Side-chain swaps in a minibinder against CutA

The starting design was an 86-residue helical minibinder, modelled against the divalent-cation tolerance protein CutA from an unclassified Candidatus Pelagibacter. All structures and binding outcomes here were computed, and none was tested by experiment.

Target: MSNHVILYITCKNNKEAILISDKLISSKLIACANIIKNVTSIFRWKKKLNKNKEVILLAKTAQKNVKRIEKTVKKLHSYNIPCILFLEIKYGNKEFLKWITTNT

Starting binder: QPGFFRRMMQRIAELSPDPGVQELYRAFRERLERGEVENEQAALGAGFAALSEEAQRGFLRALLRLSQEGHFTDEESRRLVRALPF

The binder's helix 4 ran from the target's Lys75 and Leu76, past the loop at Ser78 to Asn80, to Asn13 and Lys15. Helix 5 lay along the target helix spanning Lys15 to Ser26, and the binder's terminal Phe86 rested among target Lys23, Thr72, Lys75 and Leu76. Each design swapped binder residues in the reference, meaning the best design up to that point.

Gln68 to Glu improved predicted binding. Glutamate kept the helix 4 glutamine's hydrogen bond to target Asn13 and its packing on Lys15, while adding a salt bridge to Lys12. A negative charge of similar shape probably suited this lysine-rich patch. The design became the reference.

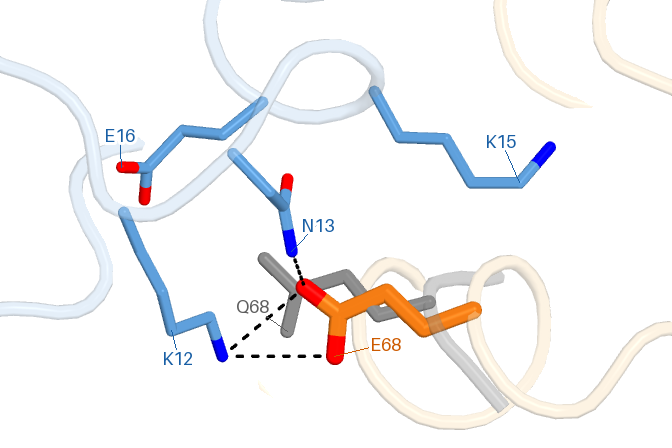
Gln68 to Glu beside target Lys12, Asn13, Lys15 and Glu16, with the old side chain gray, the new one orange and target residues blue. Only one of the repeated predictions is pictured each time, with dashes for its possible hydrogen bonds; some don't hold up in repeat predictions, and the text doesn't count them.

Predicted binding after Arg57 to Ala, Arg61 to Met and Arg82 to Met was much weaker. The binder could no longer be placed reliably. Arg57 had hydrogen-bonded to the backbone of target Lys74, Arg61 had only grazed His77 and Ser78, and Arg82 had paired with Asp22. The replacements lacked arginine's charge and hydrogen-bond donors, though no single swap could be blamed.

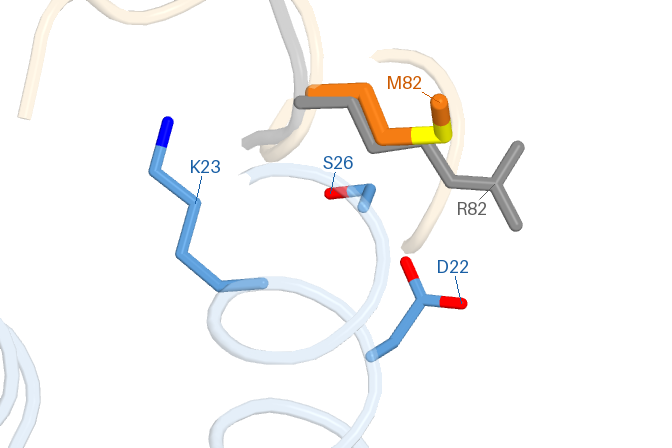
Arg82 to Met, overlaid on the earlier pose, near target Asp22, Lys23 and Ser26.

Per the model, Phe86 to Leu impaired recognition of the target. Leucine still touched target Lys23, Thr72 and Leu76 but lost Lys75, suggesting that it filled this spot less fully than the flat ring.

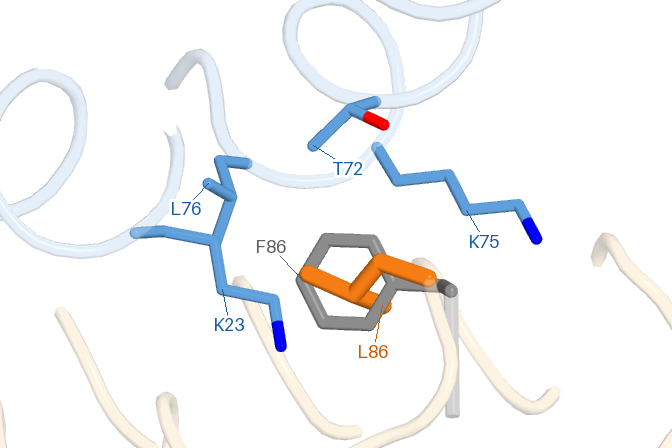
Phe86 to Leu among target Lys23, Thr72, Lys75 and Leu76.

With Glu38 to Pro, Gln41 to Glu and Arg78 to Val, the binder was expected to grip more tightly than the reference. Positions 38 and 41 made no lasting target contact before or after. On helix 5, Val78 gave up a salt bridge to target Asp22 but still packed against it, and the binder's Asp74 gained contact with target Ile18. That bridge was apparently dispensable, although the source of the gain was unclear. All three swaps were carried forward.

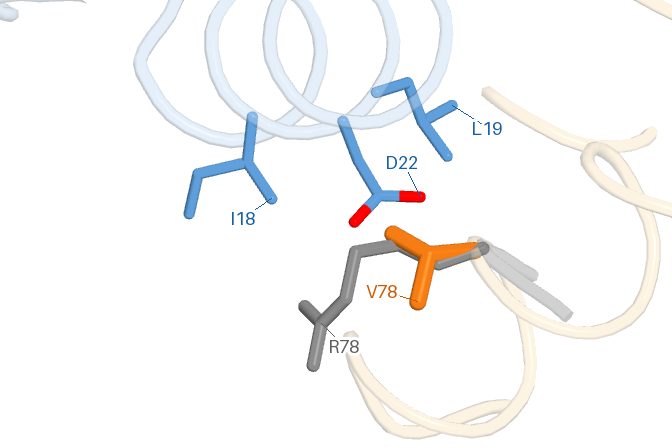
Arg78 to Val beside target Ile18, Leu19 and Asp22.

Relative to the reference, Arg82 to Leu made the modelled interaction much weaker. Leucine packed on target Lys23 in place of arginine's salt bridge to Asp22 and contact with Ser26. With Arg78 already gone, this probably left the target's acid without a charged partner.

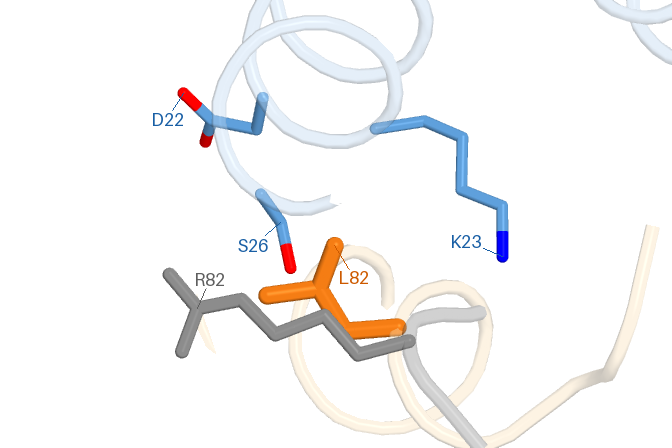
Arg82 to Leu near target Asp22, Lys23 and Ser26.

Gln56 to Leu, Arg57 to His and Leu60 to Ile together sharply weakened predicted binding. No dependable pose emerged. All three original helix 4 residues had touched target Lys75, and Arg57 had also bonded to the backbone of Lys74 and His77. Leucine could not replace glutamine's hydrogen bond, and histidine lacked arginine's reach.

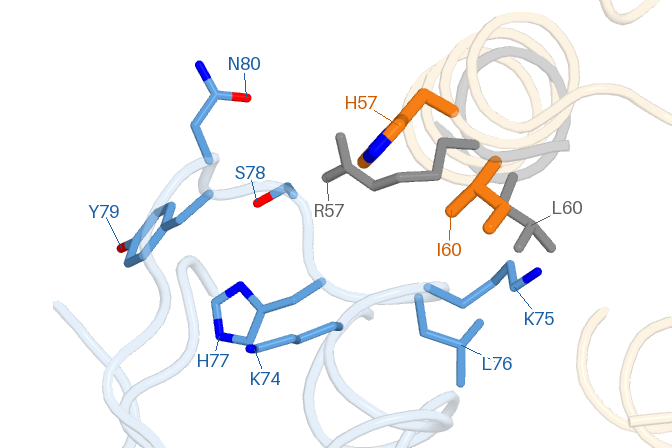
Arg57 to His and Leu60 to Ile, overlaid on the earlier pose, along target Lys74 to Asn80.

Computed binding after Glu53 to Lys, Arg57 to Met and Val81 to Ile was weaker. Lys53 put a positive charge next to target Lys75 where a salt bridge had been. Met57 still packed on that lysine but made no backbone hydrogen bonds, and the binder's Gln56 and Leu60 lost touch with it. Ile81 added packing on target Leu19 and Leu76, which seemingly could not offset the disruption.

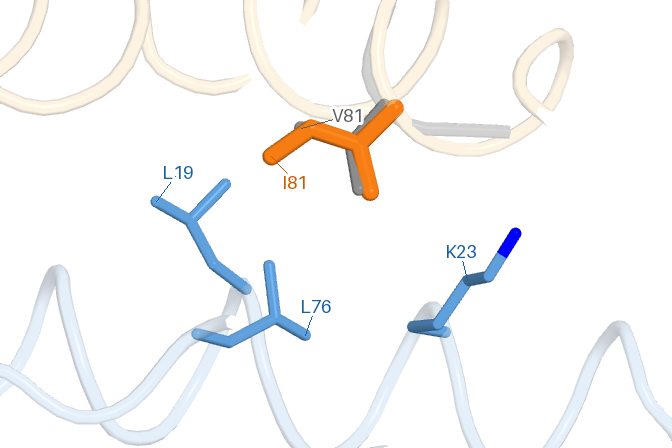
Val81 to Ile beside target Leu19, Lys23 and Leu76.

In the model, Gln56 to Asn, Arg57 to Ile and Arg61 to Thr severely impaired recognition. The binder's position became uncertain. The long originals had hydrogen-bonded to target Lys75, Asn80 and the nearby backbone, which the shorter replacements probably could not reach.

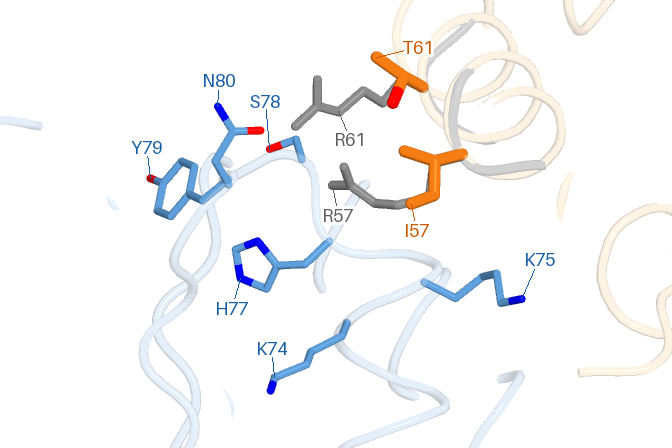
Arg57 to Ile and Arg61 to Thr, overlaid on the earlier pose, near target Lys74, Lys75 and His77 to Asn80.

Once Arg57 to Gly, Arg61 to Met and Phe72 to Met were made, the predicted grip was far looser than the reference's. Neither Gly57 nor Met61 kept a steady contact, so the arginines' hydrogen bonds along target Lys74 to Asn80 disappeared. The binder's Leu64 also slipped off target Lys15 and Glu16. Loop position 72 only brushed target Lys15 either way, making the arginine losses the likelier cause.

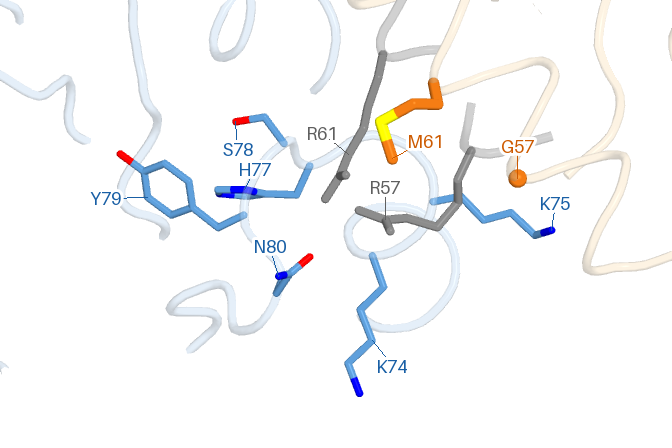
Arg57 to Gly and Arg61 to Met near target Lys74, Lys75 and His77 to Asn80.

Ser67 to Lys made the computed interaction much weaker than the reference's. Where serine had scarcely met target Lys15, lysine packed on it and bonded to its backbone. Farther along helix 4, however, Glu53 lost its salt bridge, and Arg57 and Arg61 each lost a bond to the target backbone. The added bulk and like charge may have shifted the helix.

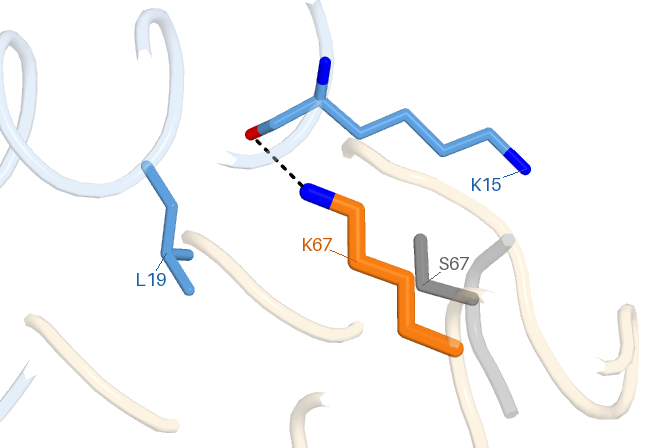
Ser67 to Lys beside target Lys15 and Leu19.

Phe86 to Trp weakened predicted binding. The larger ring gained a hydrogen bond to the backbone of target Thr72 but lost Leu76. Like leucine, it covered only part of the surface that phenylalanine had, pointing to a need for a particular shape.

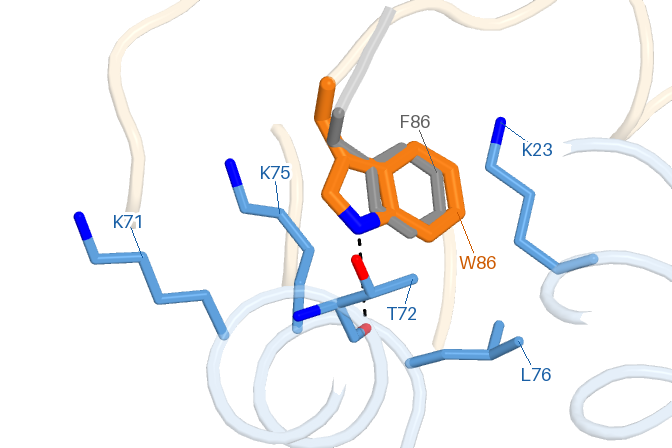
Phe86 to Trp among target Lys23, Lys71, Thr72, Lys75 and Leu76.

Modelled binding after Leu64 to Arg, Glu68 to Tyr and Phe86 to His was far weaker. The complex had no trustworthy arrangement. Arginine brought positive charge to where Leu64 had packed on target Lys15, Glu16 and Leu19, tyrosine could not form the salt bridge to Lys12, and histidine made the terminal ring more polar. Any of these could have contributed.

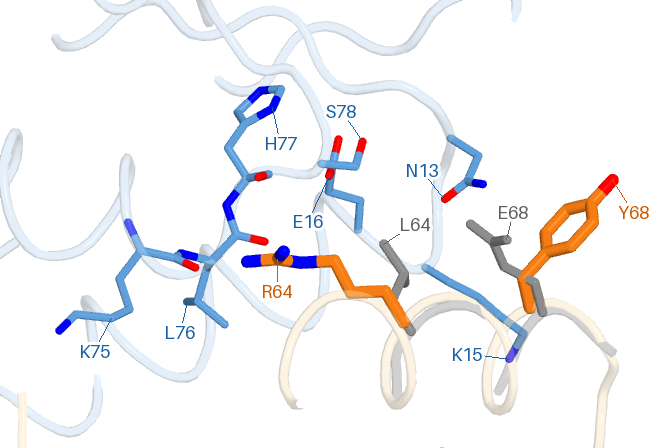
Leu64 to Arg and Glu68 to Tyr, overlaid on the earlier pose, near target Asn13, Lys15, Glu16 and Lys75 to Ser78.

According to the model, Gly20 to Ala, Glu53 to Asp and Leu60 to Asn enhanced recognition. Asp53 preserved the salt bridge to target Lys75. Asn60 traded leucine's packing on that lysine for a hydrogen bond to its backbone, while staying against Leu76. Ala20, away from the interface, may have steadied helix 2. Their contributions could not be separated, and all three entered the reference.

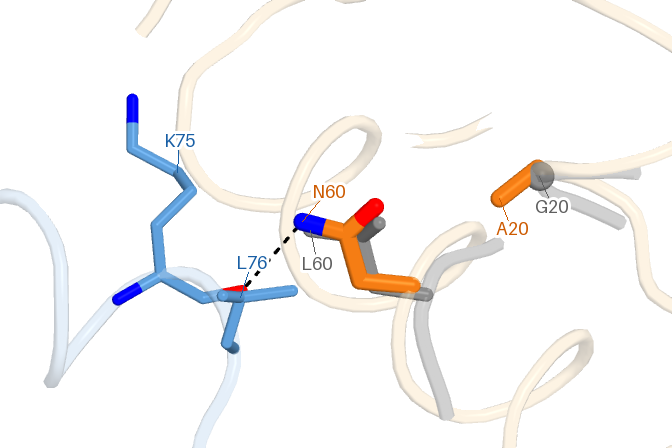
Leu60 to Asn and Gly20 to Ala, shown with target Lys75 and Leu76.

With Leu84 to Phe, the binder was expected to hold far more loosely than the reference. Both residues bonded to target Lys23 through the binder's loop backbone, and the only contact lost was between the binder's Leu64 and target Leu19. The contacts did not explain so large a drop.

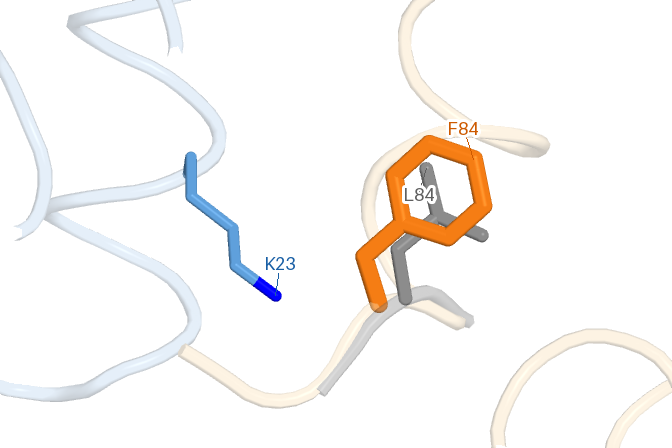
Leu84 to Phe near target Lys23.

Against the reference, Arg61 to Val, Leu64 to Gln and Glu68 to Gln made the predicted interaction much weaker. No convincing pose remained. Arg61 had been bonding to target Asn80 and the backbone of His77 and Tyr79, which valine's side chain could not do. The glutamines made a nonpolar packing position polar and removed the charge facing target Lys12.

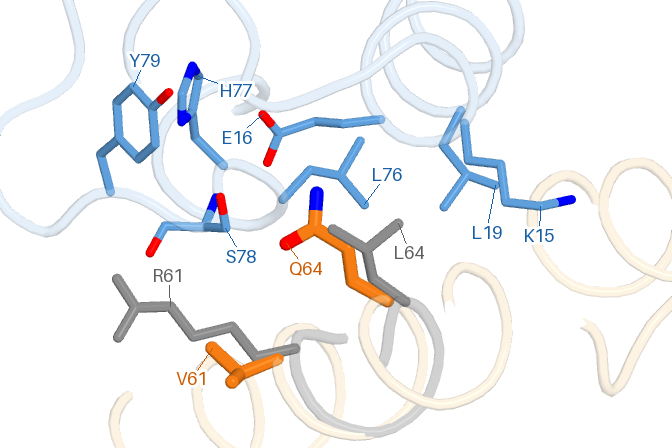
Leu64 to Gln and Arg61 to Val, overlaid on the earlier pose, near target Lys15, Glu16, Leu19 and Leu76 to Tyr79.

Arg61 to Ser, Leu64 to Asp and Phe86 to Gln greatly weakened computed binding. The binder found no clear seat. Serine was probably too short for the target loop, aspartate put an acid near target Glu16, and glutamine removed the ring against Leu76.

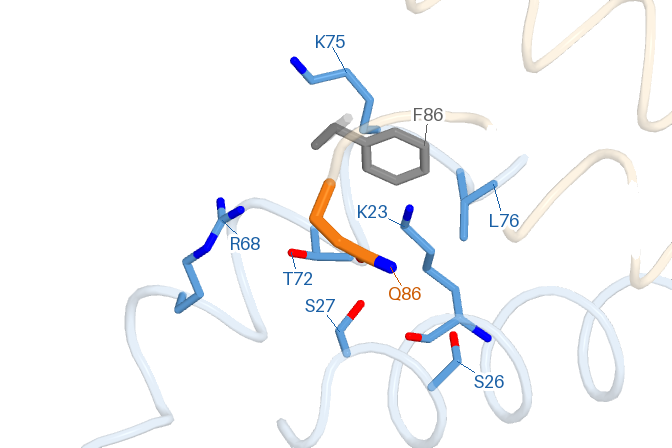
Phe86 to Gln, overlaid on the earlier pose, near target Lys23, Ser26, Ser27, Arg68, Thr72, Lys75 and Leu76.

Expected binding after Arg57 to Tyr, Asp74 to Gln and Leu84 to Asp was much weaker. The placement was unreliable. Arg57 had by then only packed on target Lys75, while Asp74 had formed a salt bridge to Lys15 that neutral glutamine could not retain. Leu84 had bonded through its backbone, leaving the aspartate's role unclear.

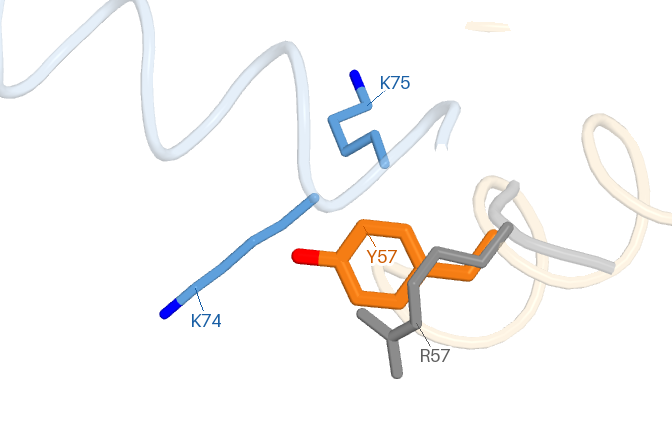
Arg57 to Tyr beside target Lys74 and Lys75.

Per the model, Arg57 to Lys, Arg61 to Trp and Asp74 to His impaired recognition. Lys57 still packed on target Lys75. Trp61 kept the contacts with target His77 and Ser78 but lost the bonds to Tyr79 and Asn80, and His74 packed on target Lys15 without a salt bridge. Packing seemed an incomplete substitute for those polar links.

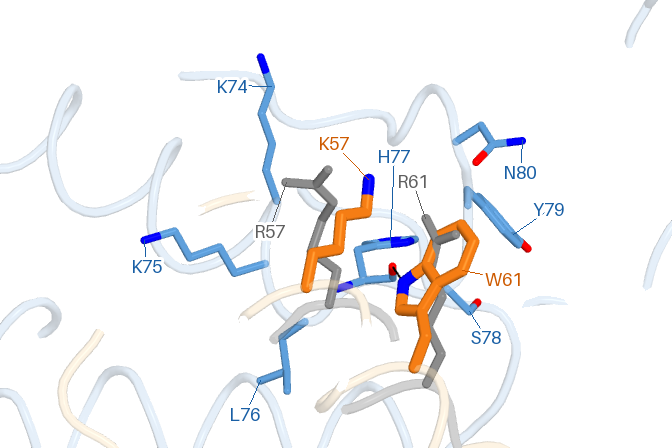
Arg61 to Trp and Arg57 to Lys along target Lys74 to Asn80.

The best design carried Ala20, Pro38, Glu41, Asp53, Asn60, Glu68 and Val78. It had a confidently modelled interface and was predicted to bind far better than the start.

Final binder: QPGFFRRMMQRIAELSPDPAVQELYRAFRERLERGEVPNEEAALGAGFAALSDEAQRGFNRALLRLSEEGHFTDEESVRLVRALPF

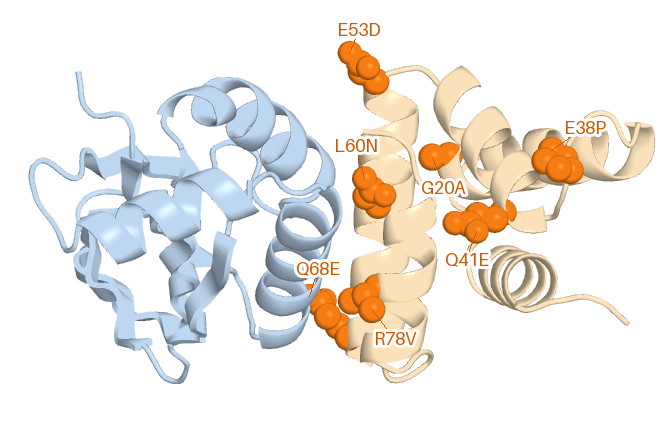
The final complex, with the target pale blue, the binder pale orange and side chains that differ from the start as orange spheres.

The predictions favored binder acids at 53, 68 and 74, facing target Lys75, Lys12 and Lys15, and Arg82 opposite target Asp22. They also favored Gln56 and Asn60 bonding to target Lys75, with long arginines at 57 and 61 along the adjoining stretch. Nonpolar packing came from the binder's Leu64, Val78 and Val81 around target Leu19, and from Phe86 against Lys75 and Leu76. Single swaps supported Glu68, Arg82, Leu84 and Phe86, while the other preferences rested on contacts and grouped swaps. The changes to avoid were lysine at 53 or 67 beside the target's own lysines, removal of the helix 4 arginines, loss of charge at 82, a ring at 84, and a smaller or larger side chain at 86.